# Substitutions in a minibinder against a YlxR domain-containing protein

The target was a YlxR domain-containing protein from Actinomycetes.

Target sequence: MVPVRTCIGSRRRASRSSLLRVVALSDGRVVADPKAVMPGRGAWLTPTVDAYDLAVKRRAFRRALRLDRDPDTSAVLDHIVGLPETTTERPDMTEQAERLMDN

Starting minibinder: NREERLERIIQIIRRFIPKFESPIIRRYIRRQIRLLREAEGEDARRRRRRILRRIFKLFRYDERKNGQGLAFLEALNQ

Co-folded model of the target and the binder:
Amino acid sequence: MVPVRTCIGSRRRASRSSLLRVVALSDGRVVADPKAVMPGRGAWLTPTVDAYDLAVKRRAFRRALRLDRDPDTSAVLDHIVGLPETTTERPDMTEQAERLMDN
Amino acid sequence: NREERLERIIQIIRRFIPKFESPIIRRYIRRQIRLLREAEGEDARRRRRRILRRIFKLFRYDERKNGQGLAFLEALNQ
């Protein structure tokens, strides 16, 4: 049986391997734990901007990680936007911008 | 030159920041612009490229939600 977890942003269930673990640090930040090896309470998030934005709007990081205030989640967003594109056939605006910078 | 081109790109990015619905994403982009301007030394070109990639991925996300990605791309190509 494959382990399944619920994304805190979208509330959809998915295999654990398709989700990003996130962990709260003692200094009030939430960070990405892509290898799922960091100690402490974790939560699971689909690694997309859509799911991240939903999690922020729903205050899901605070709730799932049992924090007393909304944490700084910017490190999670930074990780997500650094991932390679795996989806659509539309032109990649990132490549367009890099061409402009190099030219 | 590169500095003039970079400043032009920054001004275009700034024009579109207010159209993002999420205040957290707007704040993240503003922080990335500060990092973009602060990049110096032998790794500056690589760091700027990484920062711009992150910003532009957020415009791609917003394109699906609000449709502004095309207008942003058109502004870059002028």

All structures and binding outcomes here were predicted by a model, not measured.

## Leu52→Phe

The first mutant replaced Leu52, which sat in the binder's third helix against the target's Met101. In the model, Leu52→Phe left binding about level with the starting design, which remained the reference, or best design so far. The ring met the target's Ala97 while the binder's first helix made new contacts with Met101, suggesting that this greasy patch could be covered in different ways.

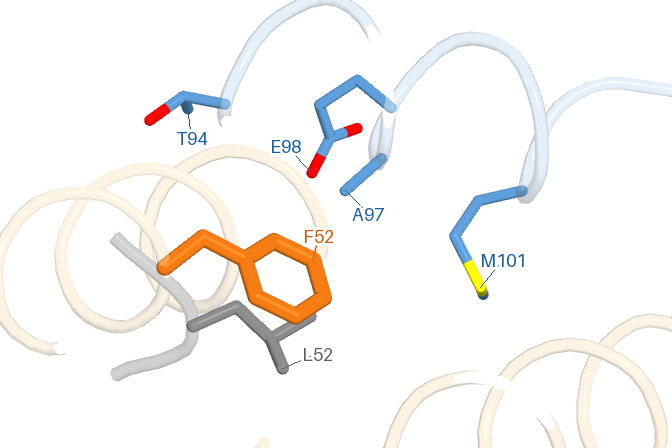
Leu52→Phe near Ala97 and Met101, with the old side chain in gray, the new one in orange and target residues in blue. The close-ups each come from a single predicted structure, whose polar contacts are dashed; only those that persist from model to model count as bonds in the text.

## Lys65→Tyr

Lys65, also in the third helix, formed a salt bridge with the target's Asp50. The Lys65→Tyr mutant was predicted to bind more weakly than the reference and was dropped. Tyrosine still reached Asp50, but a neutral ring was probably a poor substitute for a positive charge.

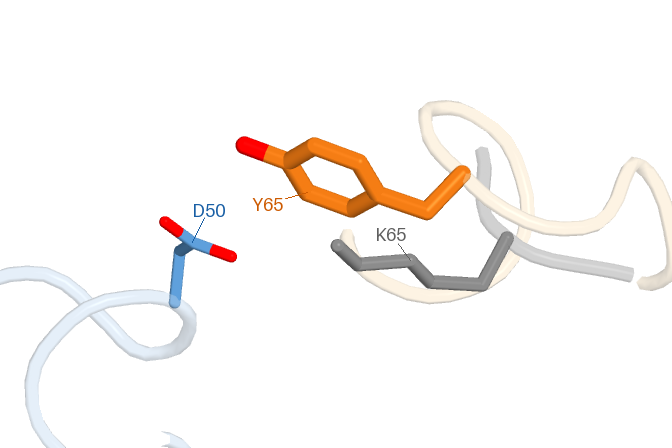
Lys65→Tyr beside the target's Asp50.

## Gln11→Arg

Gln11, in the first helix, had no lasting contact with the target. Once Gln11→Arg was made, the modelled interaction was much the same, and the reference stood. Arginine found no partner either.

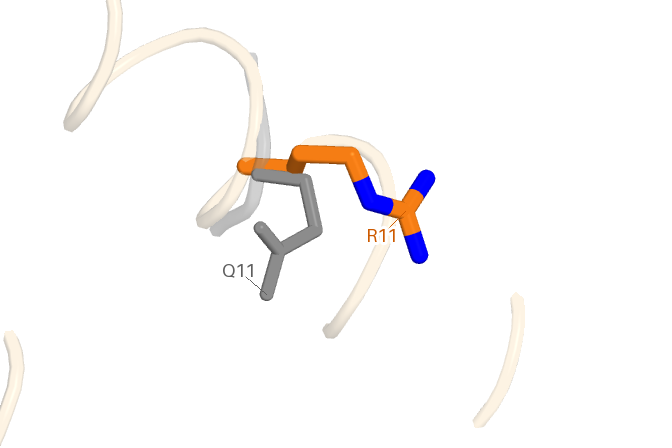
Gln11→Arg, with no target residue close enough to show.

## Phe56→Arg

Phe56, in the third helix, rested on the target's Met93, Thr94 and Ala97. With Phe56→Arg, predicted association was on par with the reference, which was retained. Arginine formed salt bridges with the target's Glu85 and Asp92, perhaps compensating for the lost hydrophobic contact.

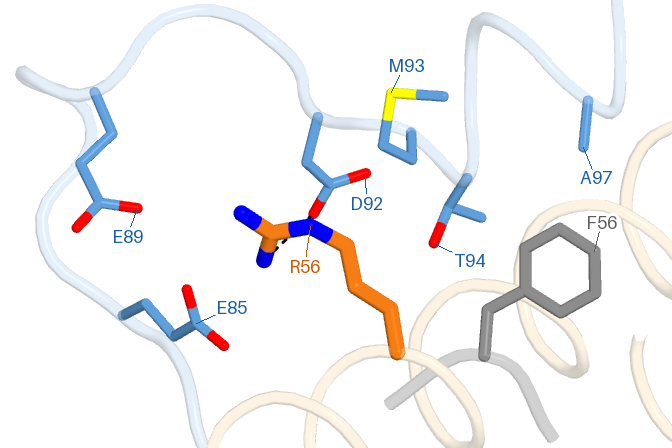
Phe56→Arg among the target's Glu85, Asp92, Met93, Thr94 and Ala97.

## Arg64→Glu

Arg64, in the third helix, only grazed the target's Asp50. Arg64→Glu was predicted to make a better binder, and this mutant became the reference.

The glutamate's own surroundings did not explain the gain, since it lay near the target's similarly charged Glu85. The benefit may have been indirect: in the second helix, Ile24 gained contact with the target's Lys57, and Arg31 gained a salt bridge to Asp72 and a hydrogen bond to Ser74.

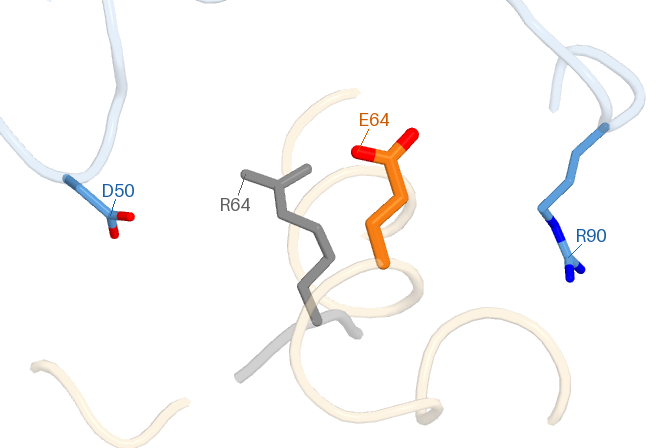
Arg64→Glu with the target's Asp50 and Arg90.

## Ile24→Val, Tyr28→Arg and Tyr61→Ile

In the second helix, Ile24 touched the target's Val56 and Lys57, while Tyr28 lay against Ser74 and Leu77 and hydrogen-bonded to Asp78. Tyr61, in the third, touched the target's Val49 and hydrogen-bonded to Asp50. Together, the three substitutions caused a large loss of predicted binding and were discarded.

The model could not place this mutant reliably, so its contacts were unknown. Losing both tyrosines, each combining a broad ring with a hydrogen bond, was a plausible cause, though no substitution could be singled out.

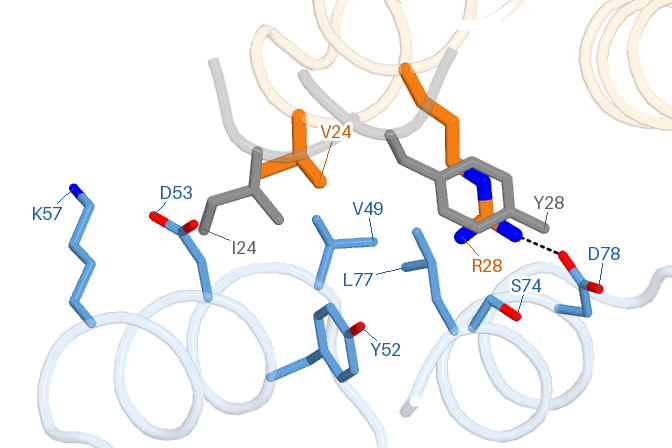
Tyr28→Arg and Ile24→Val near the target's Tyr52, Lys57, Leu77 and Asp78.

## Arg45→Gln

Arg45, in the third helix, brushed the target's Asp102. Arg45→Gln appeared to leave modelled binding no better or worse, and was not kept. Glutamine hydrogen-bonded to the backbone of the target's Met101, apparently an even trade.

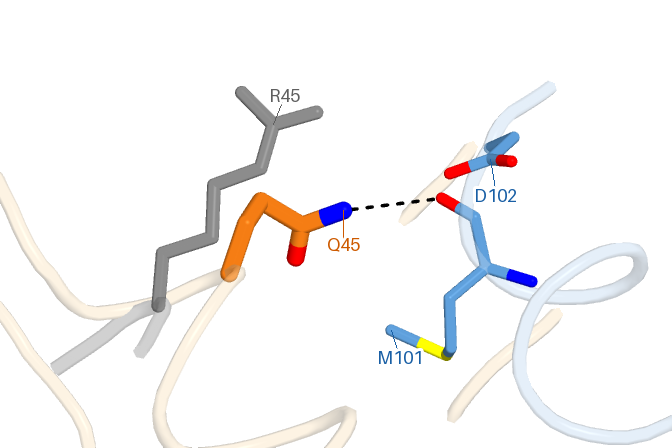
Arg45→Gln beside the target's Met101 and Asp102.

## Ile25→Val

Ile25, in the second helix, leaned on the target's Val49. The Ile25→Val mutant was expected to bind far more weakly, so isoleucine stayed. Shorter by just one carbon, valine made no lasting target contact, and neighboring Ile24 lost touch with the target's Lys57. This hydrophobic contact seemed to depend on isoleucine's full reach.

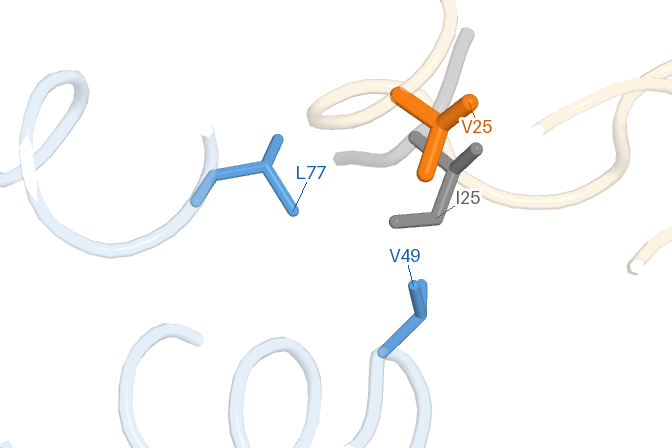
Ile25→Val near the target's Val49 and Leu77.

## Arg49→His

The binder's Arg49, in the third helix, formed a salt bridge with the target's Asp102. After Arg49→His, the predicted interaction was essentially preserved, and the reference was unchanged. Histidine hydrogen-bonded to the target's Glu98 instead, so the original bridge looked replaceable.

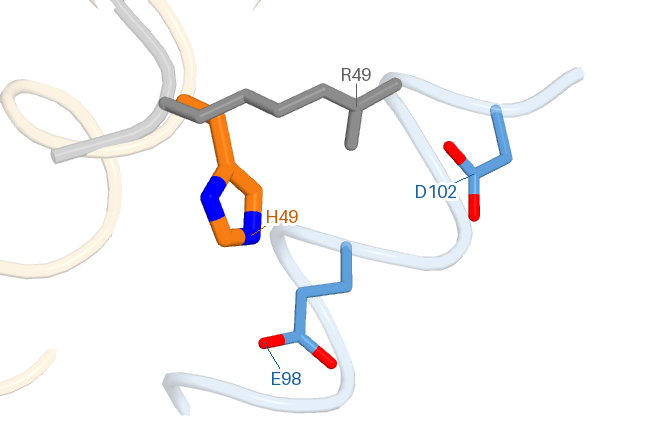
Arg49→His with the target's Glu98 and Asp102.

## Phe56→Tyr

This substitution added a hydroxyl to the ring lying on the target's Met93, Thr94 and Ala97. Computed association for Phe56→Tyr was comparable to the reference, and phenylalanine stayed. Tyrosine retained only the Thr94 contact, another sign that this position was forgiving.

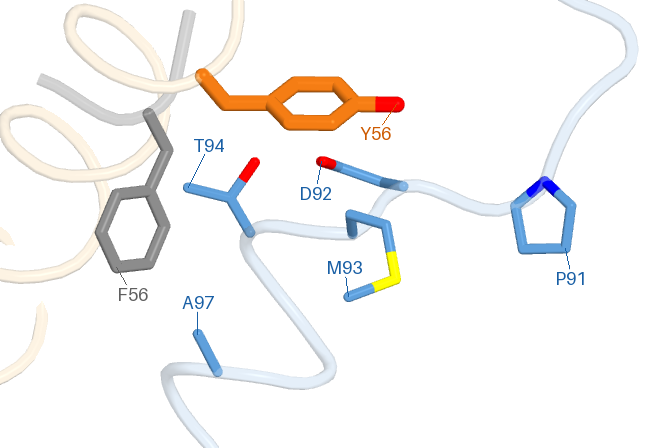
Phe56→Tyr near the target's Met93, Thr94 and Ala97.

## Arg5→His

Arg5, in the first helix, hydrogen-bonded to the target's backbone at Leu100 and Asp102. Arg5→His was predicted to give an equivalent binder and was set aside. Histidine only skimmed the target's Leu100 and Asn103, suggesting that those hydrogen bonds contributed little.

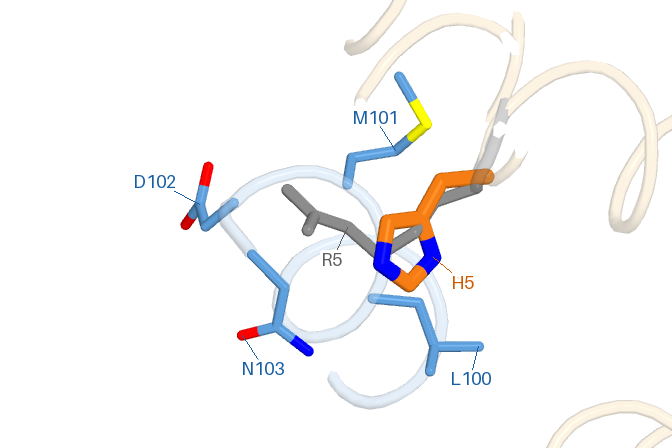
Arg5→His beside the target's Leu100, Asp102 and Asn103.

## Arg5→Trp

The same backbone-binding arginine was next exchanged for tryptophan. The outcome was no real change in predicted binding, and the reference held. Tryptophan hydrogen-bonded to the target's Leu100 backbone and spread over Met101 and Asn103, but the binder's Leu6 lost Met101, possibly cancelling any benefit.

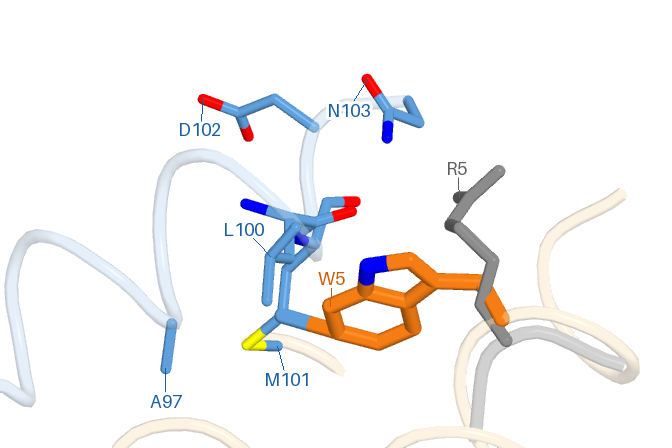
Arg5→Trp beside the target's Leu100, Met101 and Asn103.

## Gln32→Ile, Leu52→Asn and Phe56→Val

Gln32, in the second helix, lay just within reach of the target's Asp78. Leu52 touched its Met101, and Phe56 its Met93, Thr94 and Ala97. In the model, the three substitutions left binding about the same, and none was adopted.

Ile32 had no steady partner, Asn52 hydrogen-bonded to the Met101 backbone, and Val56 touched the target's Thr94, Ala97 and Glu98. This target helix again seemed to accept varied side chains, although gains and losses could have offset each other.

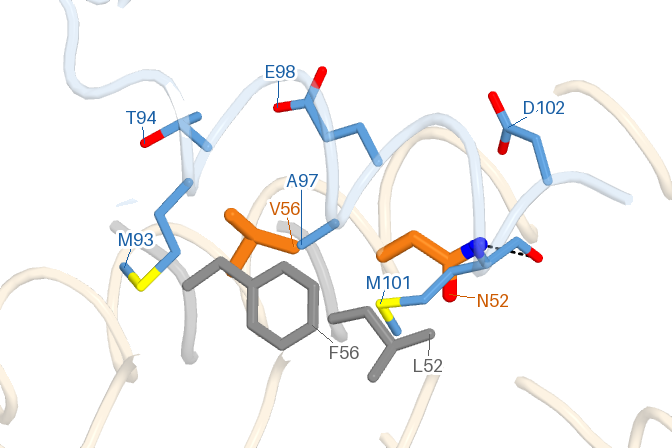
Phe56→Val and Leu52→Asn along the target's Thr94, Ala97, Glu98 and Met101.

## Lys57→Asn

The binder's Lys57, in the third helix, made only glancing contact with the target's Val81, Leu83 and Thr94. The Lys57→Asn mutant was expected to bind more strongly and became the reference. Asparagine settled against Val81 and hydrogen-bonded to its backbone, probably a firmer attachment than the long, flexible lysine had offered.

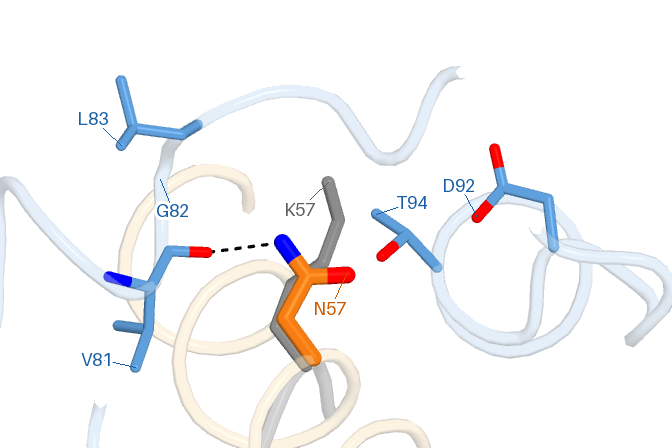
Lys57→Asn near the target's Val81, Leu83 and Thr94.

## Ile24→His

The binder's Ile24 rested on the target's Val56 and Lys57. With Ile24→His in place, the modelled interaction held steady, and the reference was retained. Histidine kept only the Val56 contact, suggesting that the one with Lys57 was dispensable.

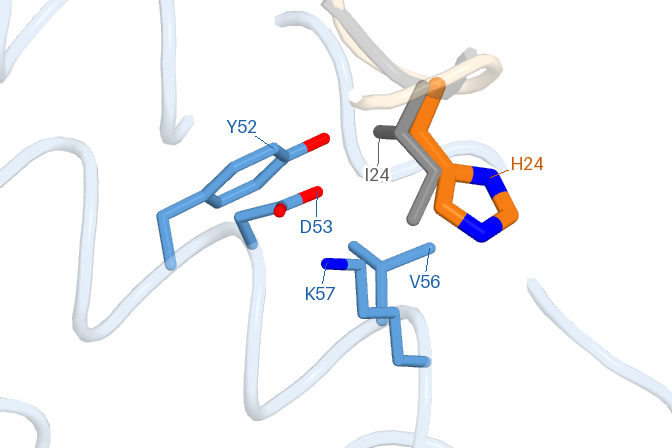
Ile24→His beside the target's Val56 and Lys57.

## Glu38→Gln, Arg49→Leu and Asn57→Trp

Glu38, in the second helix, had no regular target contact. Arg49 touched the target's Glu98 and paired with Asp102, while Asn57 held its Val81. Predicted association favored this triple mutant, which became the reference.

Gln38 remained out of contact. Leu49 lay against the target's Ala97, Glu98 and Met101, and Trp57 spanned its Val49, Val81 and Glu85, hydrogen-bonding to the last. Broader hydrophobic coverage was a likely reason, but the credit could not be divided among the substitutions.

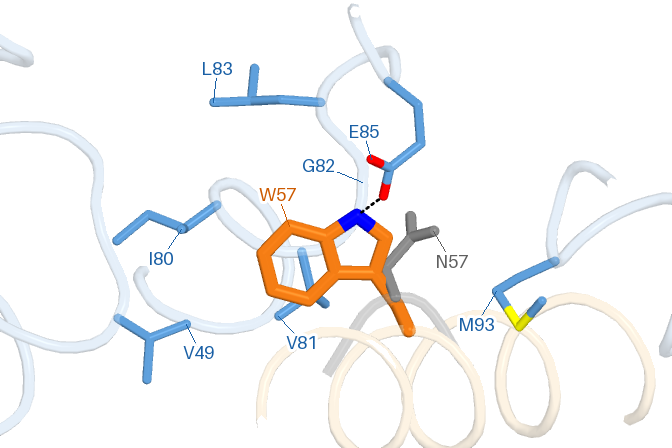
Asn57→Trp among the target's Val49, Val81 and Glu85.

## Arg60→Leu

Arg60, in the third helix, touched the target's Met93 and similarly charged Arg90, and hydrogen-bonded to the Pro91 backbone. Arg60→Leu was predicted to make a poorer binder and was dropped. Leucine kept only Met93, so the arginine's reach and hydrogen bond seemed to outweigh any repulsion.

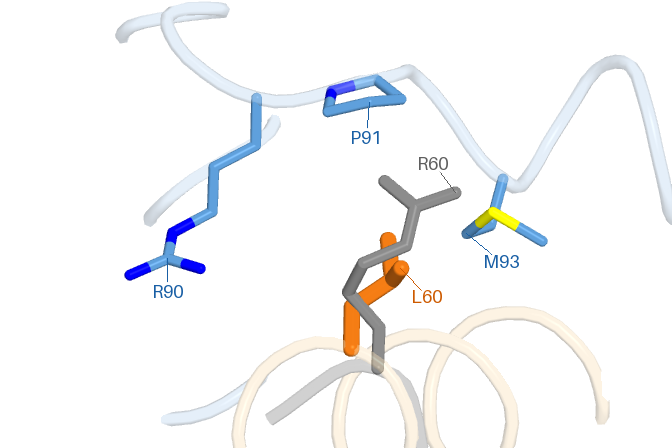
Arg60→Leu near the target's Arg90, Pro91 and Met93.

## Arg45→Phe, Lys65→Glu and Leu76→Met

Arg45 now formed a salt bridge with the target's Asp102, as Lys65 did with Asp50. Leu76, in the fourth helix, touched the target's Leu100. These substitutions brought a large drop in predicted binding and were not carried forward.

Phe45 met the target's Met101 and Met76 kept Leu100, but both salt bridges vanished, and the binder's Arg5 lost Met101 and Asn103. Glu65, now sharing Asp50's charge, had no steady partner. The earlier Lys65→Tyr result made this charge reversal a suspect, though it was not tested alone.

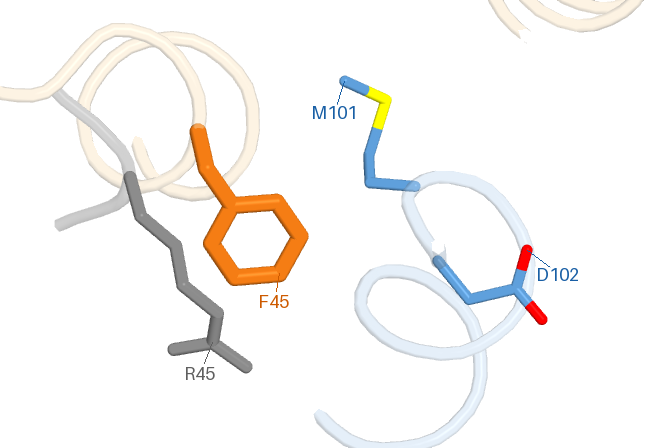
Arg45→Phe beside the target's Met101 and Asp102.

## Arg37→Glu

Arg37, in the second helix, made no sustained target contact. Arg37→Glu appeared to leave computed binding unchanged, and the reference stood. Glutamate also stayed clear of the target, and small contact shifts elsewhere had no evident net effect.

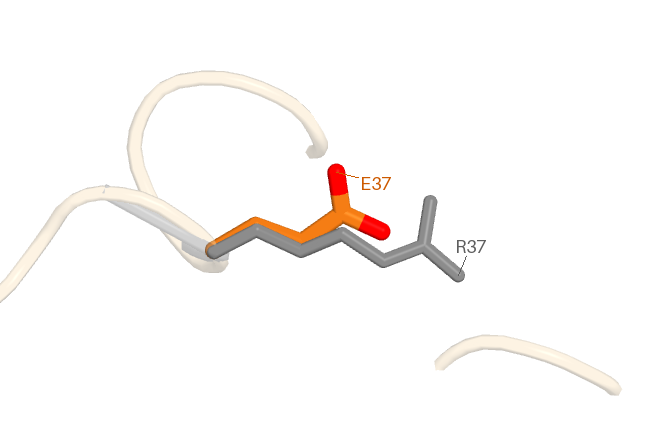
Arg37→Glu, with no target residue near enough to draw.

## The final design

The best design carried Glu38→Gln, Arg49→Leu, Lys57→Trp (by way of asparagine) and Arg64→Glu. It was predicted to bind far better than the starting design, with a confidently modelled interface.

Final sequence: NREERLERIIQIIRRFIPKFESPIIRRYIRRQIRLLRQAEGEDARRRRLRILRRIFWLFRYDEEKNGQGLAFLEALNQ

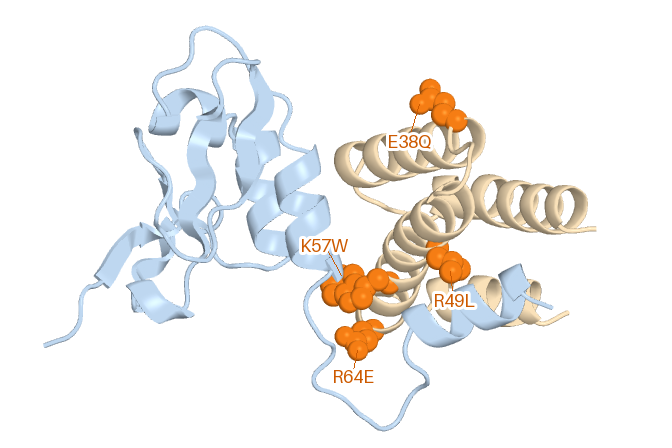
The final complex, with the target in pale blue, the binder in pale orange and side chains that differ from the start as orange spheres.

## What this target wants from a binder

The predictions favored hydrophobic coverage of the target's Val49 and Val81, supplied by the binder's Ile25, Trp57, Leu58 and Tyr61. Position 25 needed isoleucine's reach. At 57, asparagine outdid lysine, and tryptophan did better still alongside Leu49 and Gln38.

Around that patch, they favored polar partners: Lys65 for the target's Asp50, Arg60 for its Pro91 backbone, and probably Tyr28 and Tyr61 for Asp78 and Asp50. Arg31 and Arg54 also paired with the target's Asp72 and Asp78, but were never varied. Glutamate was preferred to arginine at 64, perhaps indirectly.

The target's helix from Met93 to Met101 was covered largely by nonpolar side chains, yet binder positions 5, 49, 52 and 56 tolerated varied chemistry there. Single substitutions away from the interface made no real difference. The predictions argued against shortening Ile25, removing the positive charge at 65, swapping Arg60 for leucine, or replacing Ile24 and both tyrosines together.